User: The target is a DRTGG domain-containing protein from Bacillota.

Target sequence: MKIEEIAGILNAEILTDFSNEDTDIVYGFASDLMSDVLAYANNESLLVTGLNNMQVIRTAEMMDMSTVLFVRGKRPGKDLLDLASENSVTVLATNYTMFKTCGLLVLNGMKGIESNE

Starting antibody Fv, with each chain numbered sequentially: VH: EVQLLESGGGLVQPGGSLRLSCAASGFTFSIFEMSWVRQAPGKGLEWVSSIDDEGGNTYYADSVKGRFTISRDNSKNTLYLQMNSLRAEDTAVYYCARQPGPIPFSEEDGEVWGQGTTVTVSS VL: QAVLTQPASLSASPGASASLTCTLRSGVRIGFHQVYWYQQKPGSPPQYLLRYQTDSYKQQGSGVPSRFSGSKDASANAGILLISGLQSEDEADYYCMINQMNIEVFGGGTKLTVL

Expert: All structures and substitution effects here are inferred from computational predictions, not measured.

User: What happens with light S56G and N102D together?

Expert: The modelled interface deteriorates sharply. In the starting design, our reference, light S56 only grazes target E5, while light N102 hydrogen-bonds to target N95. The variant has no reliable pose, so its contacts cannot be read, and neither substitution can be singled out.

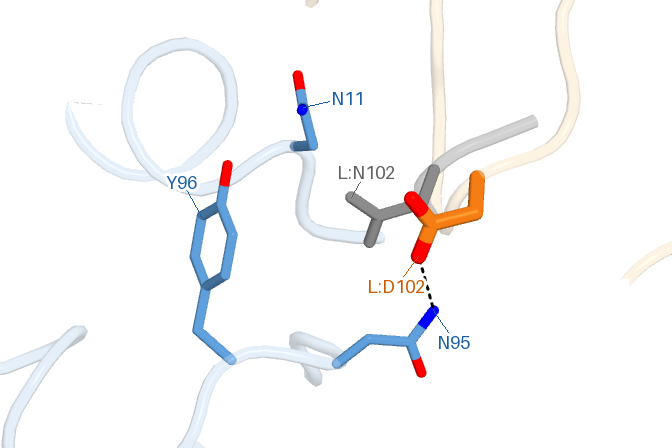
Light N102D near target N11, N95 and Y96, with the old side chain gray, the new one orange and target residues blue. Each close-up shows one of several predicted models, with close polar atoms joined by dashes; a bond that most other predictions lack is treated as absent in the text.

User: What about heavy E33R?

Expert: It is a large predicted loss. Heavy E33, in CDR-H1, forms a salt bridge with target K100 and both hydrogen-bonds to and rests against target Y96. The variant cannot be placed with confidence, plausibly because arginine brings a positive charge up to that lysine.

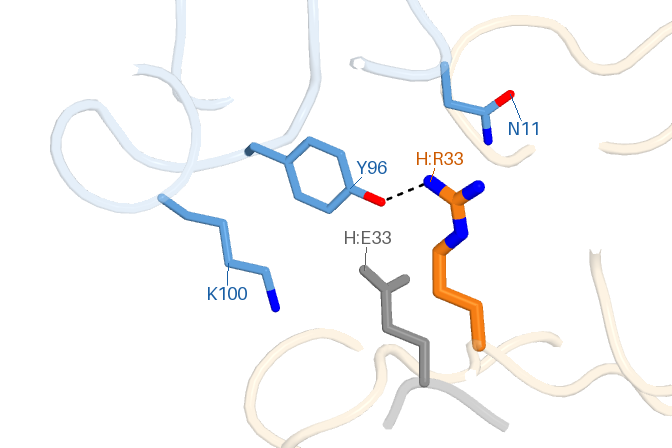
Heavy E33R beside target N11, Y96 and K100.

User: And heavy E33K with Y59G?

Expert: The modelled interaction gets much weaker, again without a dependable pose. Lysine makes the same charge reversal, while glycine removes the CDR-H2 ring lying against target N95. Charge repulsion would fit both heavy E33 variants, though the missing ring may contribute here.

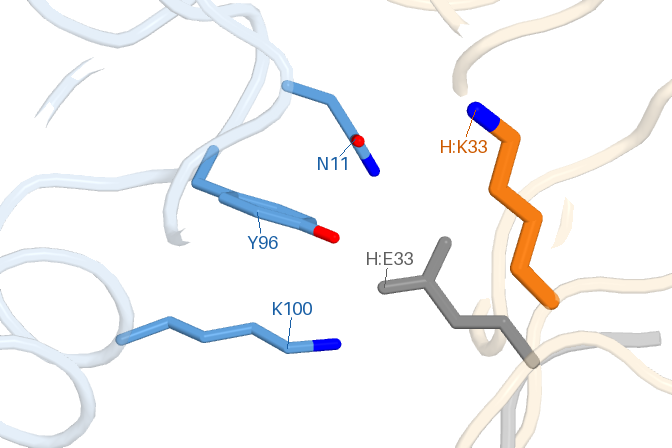
Heavy E33K with target N11, Y96 and K100.

User: How does light Q53L fare?

Expert: The modelled interface improves, and this variant becomes the reference. The CDR-L2 glutamine lies against target E4 and E5 and hydrogen-bonds to the E4 backbone. Leucine gives up that bond and settles against target E5 and G8, while light F32 gains a backbone hydrogen bond to G8. A nonpolar side chain probably suits the helix surface that this glycine leaves open.

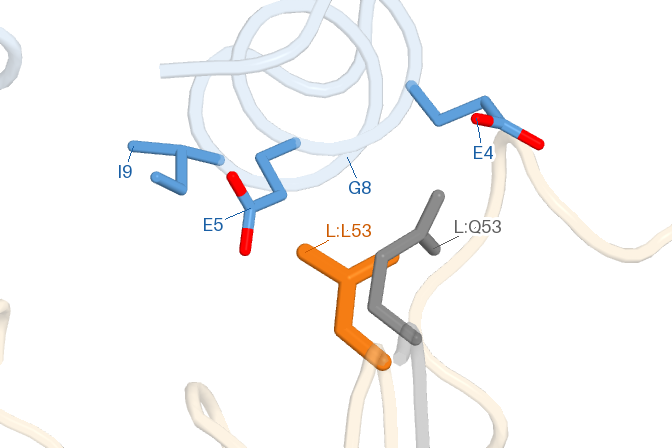
Light Q53L alongside target E4, E5, G8 and I9.

User: What do light M101T and N102K do?

Expert: They are predicted to be very harmful. Light M101, in CDR-L3, nestles among target A12, E13, A93 and T94, with backbone hydrogen bonds to N11 and N95. Light N102 makes only glancing contact in this reference. No trustworthy pose emerges; threonine may be too short to replace methionine, but the lysine's effect cannot be separated.

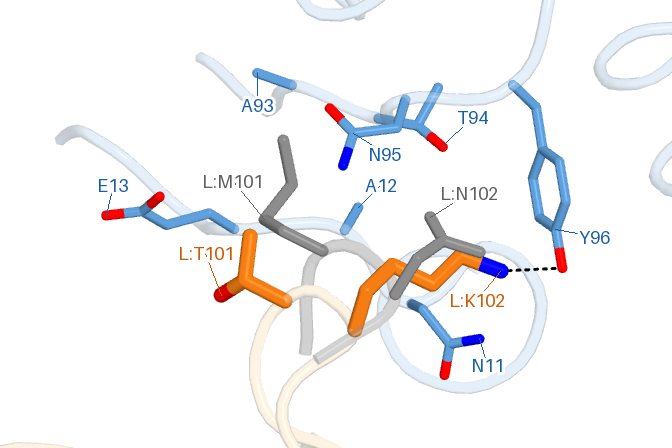
Light M101T and N102K among target N11 to E13 and A93 to Y96.

User: What about heavy G55L with light V28K?

Expert: This is a predicted gain, and both substitutions join the reference. Heavy G55 has no consistent contact, whereas leucine reaches target T97. Neighbouring heavy E54 also engages T97, hydrogen-bonding to its side chain and backbone. Meanwhile, heavy E33 loses its hydrogen bond to target Y96, and light T54 loses its hold on target E5. Light position 28 has no stable contact before or after, which points toward CDR-H2 as the source, although the pair does not isolate it.

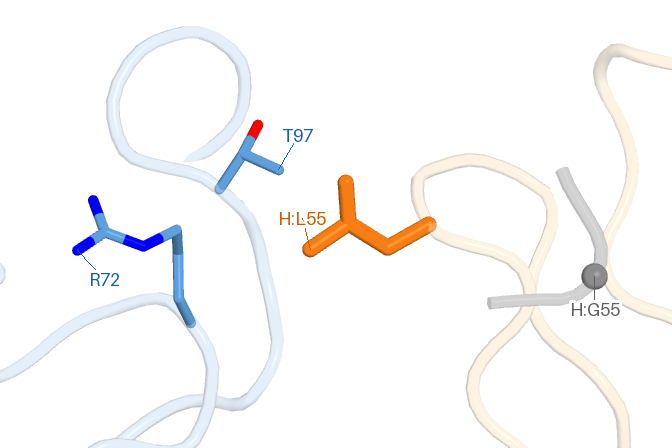
Heavy G55L near target R72 and T97, with the old binder overlaid on the new pose.

User: And light M101W?

Expert: The modelled interaction gets weaker. Tryptophan still touches target E13, A93 and T94 and reaches G73 and N95, but lacks methionine's A12 contact and backbone hydrogen bonds to N11 and N95. Light Q100 also loses contact with target E13. The bulky ring seems to keep the loop backbone from seating.

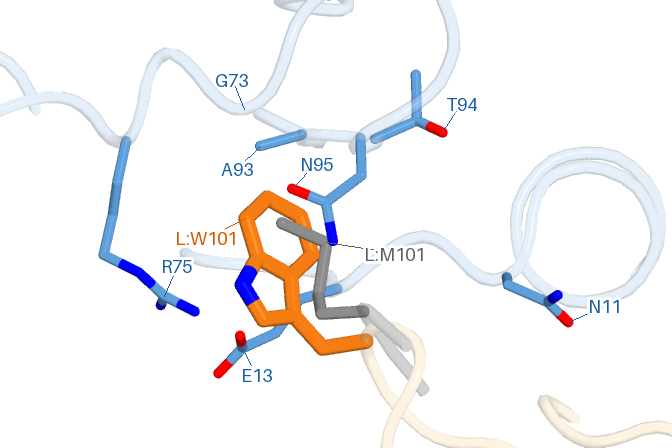
Light M101W amid target N11, E13, G73, A93, T94 and N95.

User: How about heavy L55H with light M101L?

Expert: The pair is predicted to be harmful. Histidine does not hold the contact with target T97. Light L101 keeps the backbone hydrogen bonds but misses target A93, and light N102 loses its bond to target N95. Heavy E33 regains bonds to target Y96 and K100, and light T54 to target E5, apparently without making up the difference.

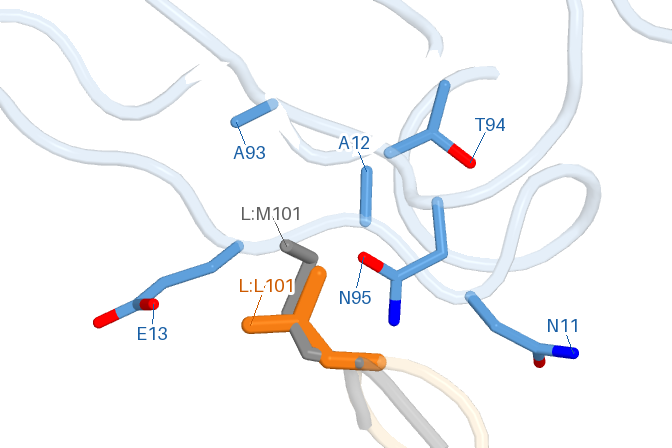
Light M101L with target N11 to E13 and A93 to T94 and N95.

User: What follows from light G31N and F32G?

Expert: The modelled interaction gets stronger, so both are carried forward into the reference. In CDR-L1, asparagine rests against target E4, which light G31 only brushes, and light R29 now leans on E4 too. Light G32 gives up the ring's contacts with target E4, I14 and F18 but retains the backbone bond to G8. Less bulk may let the loop fit the helix better, though either substitution could be responsible.

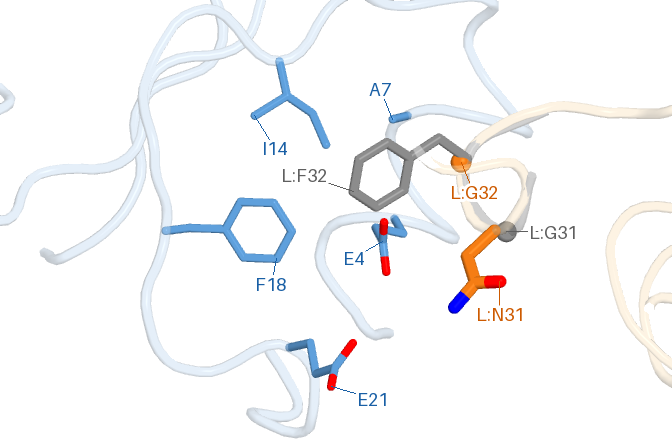
Light G31N and F32G near target E4, A7, I14, F18 and E21.

User: What about heavy I103Y and F105W?

Expert: The modelled interface is essentially unchanged, and the reference stays. In CDR-H3, tyrosine covers target L104 and L107 as isoleucine does, while tryptophan makes fuller contact with L107 than phenylalanine. Extra aromatic bulk appears to add little on this hydrophobic patch.

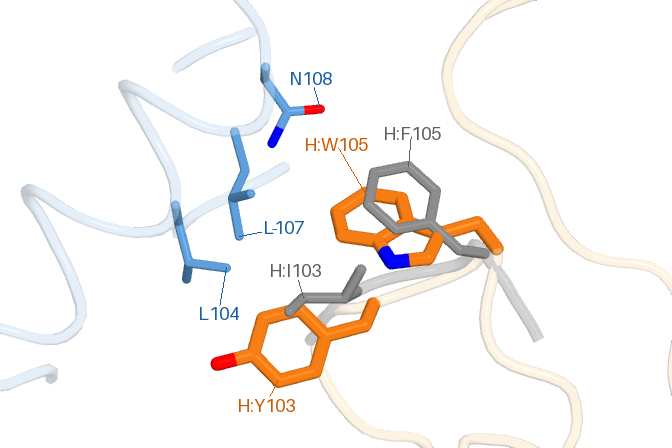
Heavy I103Y and F105W beside target L104, L107 and N108.

User: And heavy P102V with light R29Y?

Expert: The result is a predicted loss. Heavy P102 sits against target K100 and L104, which valine only skims. Light R29 forms salt bridges with target E4 and E21, whereas tyrosine finds no lasting partner. Heavy E33 re-engages target Y96 and K100, but other contacts go, including heavy I103 with target L107. Both lost charge pairing and looser CDR-H3 packing could matter.

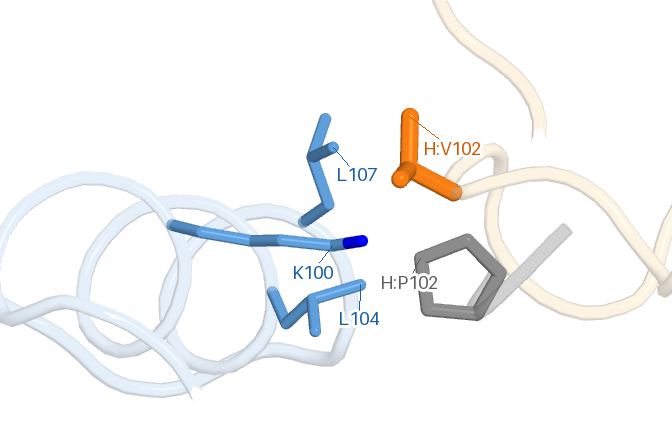
Heavy P102V near target K100, L104 and L107, with the old binder overlaid on the new pose.

User: How do light G32L and L53F compare with the reference?

Expert: The modelled interface deteriorates. Light L32 reaches target E4 and I14 but lacks glycine's backbone bond to G8, and light R29 and N31 no longer lie against E4. Light F53 touches the same target residues as leucine: E5, G8 and I9. This suggests crowding in CDR-L1, without clearing the phenylalanine.

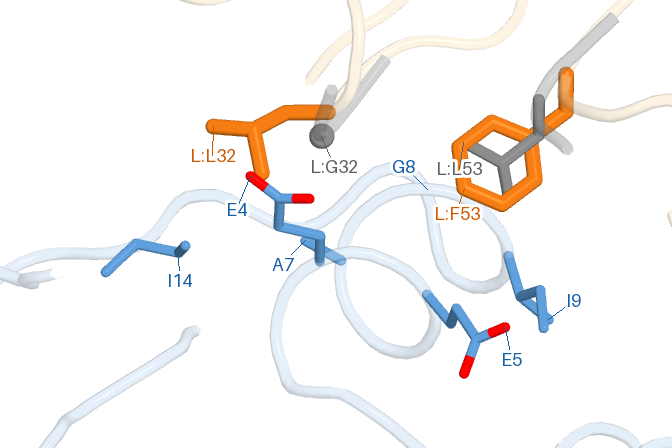
Light G32L and L53F with target E4, E5, G8, I9 and I14.

User: What does heavy E54Y do?

Expert: It is predicted to be harmful. Glutamate touches target T97 and K100 and hydrogen-bonds to the side chain and backbone of T97. Tyrosine leaves T97 and bonds to K100 instead, while heavy E33 regains its salt bridge to that lysine. The carboxylate's fit to T97 seems worth more than these replacements.

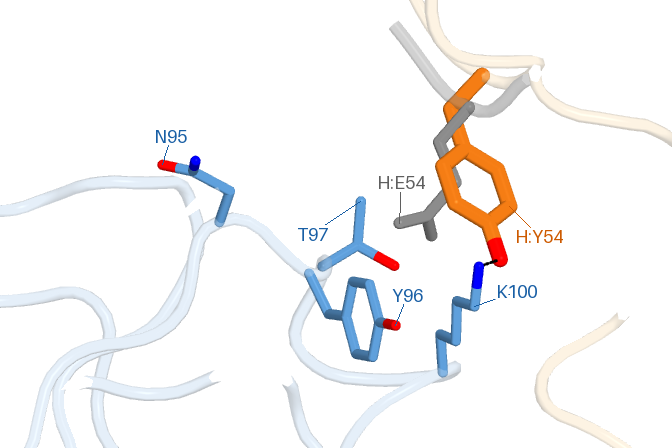
Heavy E54Y beside target N95, Y96, T97 and K100.

User: And light T54Y?

Expert: It is predicted to be harmless but no real help, so it is not kept. Tyrosine lies against target E5, which threonine hardly reaches. However, light L53 loses contact with E5 and light M101 with target A12, so the changes may cancel.

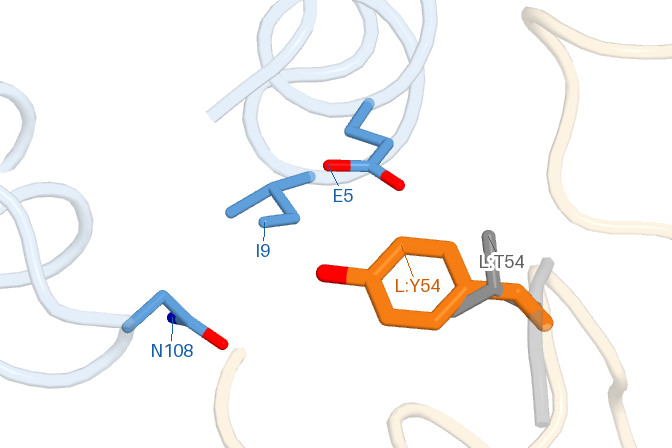
Light T54Y near target E5, I9 and N108.

User: What about light L53T with Y57T?

Expert: Together they make the modelled interaction weaker. Light L53 spans target E5, G8 and I9, while threonine reaches only G8. Light Y57 spans target I9 and N108, while threonine keeps only I9. Light Q34 also loses its hydrogen bond to the target G8 backbone. The shorter side chains probably cover too little of these helices.

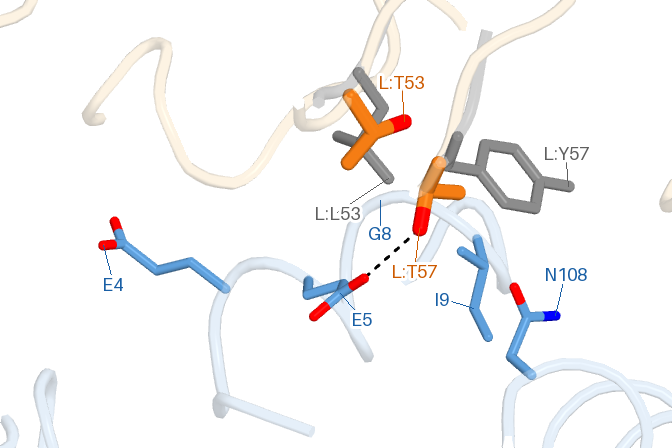
Light L53T and Y57T alongside target E4, E5, G8, I9 and N108.

User: How does light G32A fare?

Expert: There is no clear predicted gain or loss, and the reference keeps glycine. Alanine preserves the backbone hydrogen bond to target G8 and adds contact with E4, so there appears to be room for a methyl group.

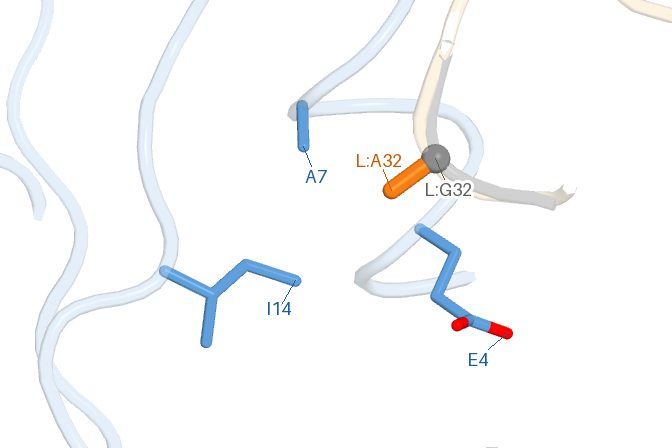
Light G32A with target E4, A7 and I14.

User: Which design is best overall?

Expert: The one carrying heavy G55L and light V28K, G31N, F32G and Q53L. It is a large predicted gain over the start, with a confidently modelled interface.

Its sequence: VH: EVQLLESGGGLVQPGGSLRLSCAASGFTFSIFEMSWVRQAPGKGLEWVSSIDDELGNTYYADSVKGRFTISRDNSKNTLYLQMNSLRAEDTAVYYCARQPGPIPFSEEDGEVWGQGTTVTVSS VL: QAVLTQPASLSASPGASASLTCTLRSGKRINGHQVYWYQQKPGSPPQYLLRYLTDSYKQQGSGVPSRFSGSKDASANAGILLISGLQSEDEADYYCMINQMNIEVFGGGTKLTVL

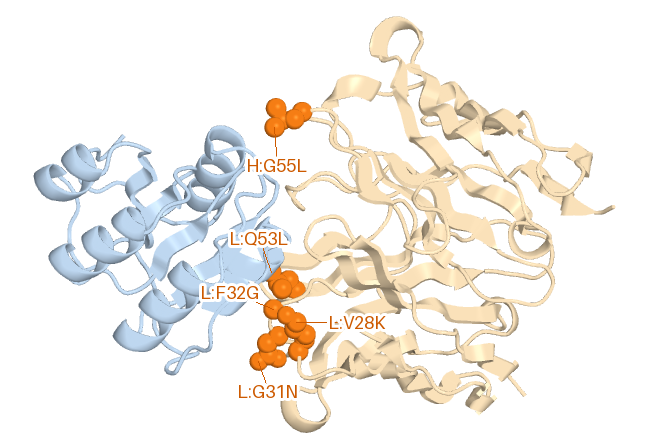
The whole final complex, with the target pale blue, the binder pale orange and side chains that differ from the start as orange spheres.

User: What does this target want from a binder?

Expert: Along the target helix from E4 to I9, the predictions favor leucine at light 53 and tyrosine at light 57 over a pair of threonines. They also favor light N31 together with glycine or alanine at light 32, with the target G8 backbone hydrogen-bonded by light 32 and Q34. Positive side chains complement the nearby acids: light R29 pairs with target E4 and E21, and in the final model light K28 pairs with target E13.

At light 101, flexible methionine is preferred, fitting between target A12, E13, A93 and T94 while its backbone bonds to N11 and N95. Light N102 and heavy Y59 also meet target N95. Target T97 is best served by hydrogen-bonding heavy E54 beside nonpolar L55, and the target L104 and L107 patch by nonpolar heavy P102 and I103.

The predictions argue against a positive charge at heavy 33, even though E33 is not among the final contacts, and against tyrosine at heavy 54 or tryptophan at light 101. Larger aromatics at heavy 103 and 105 or light 54 bring no expected benefit.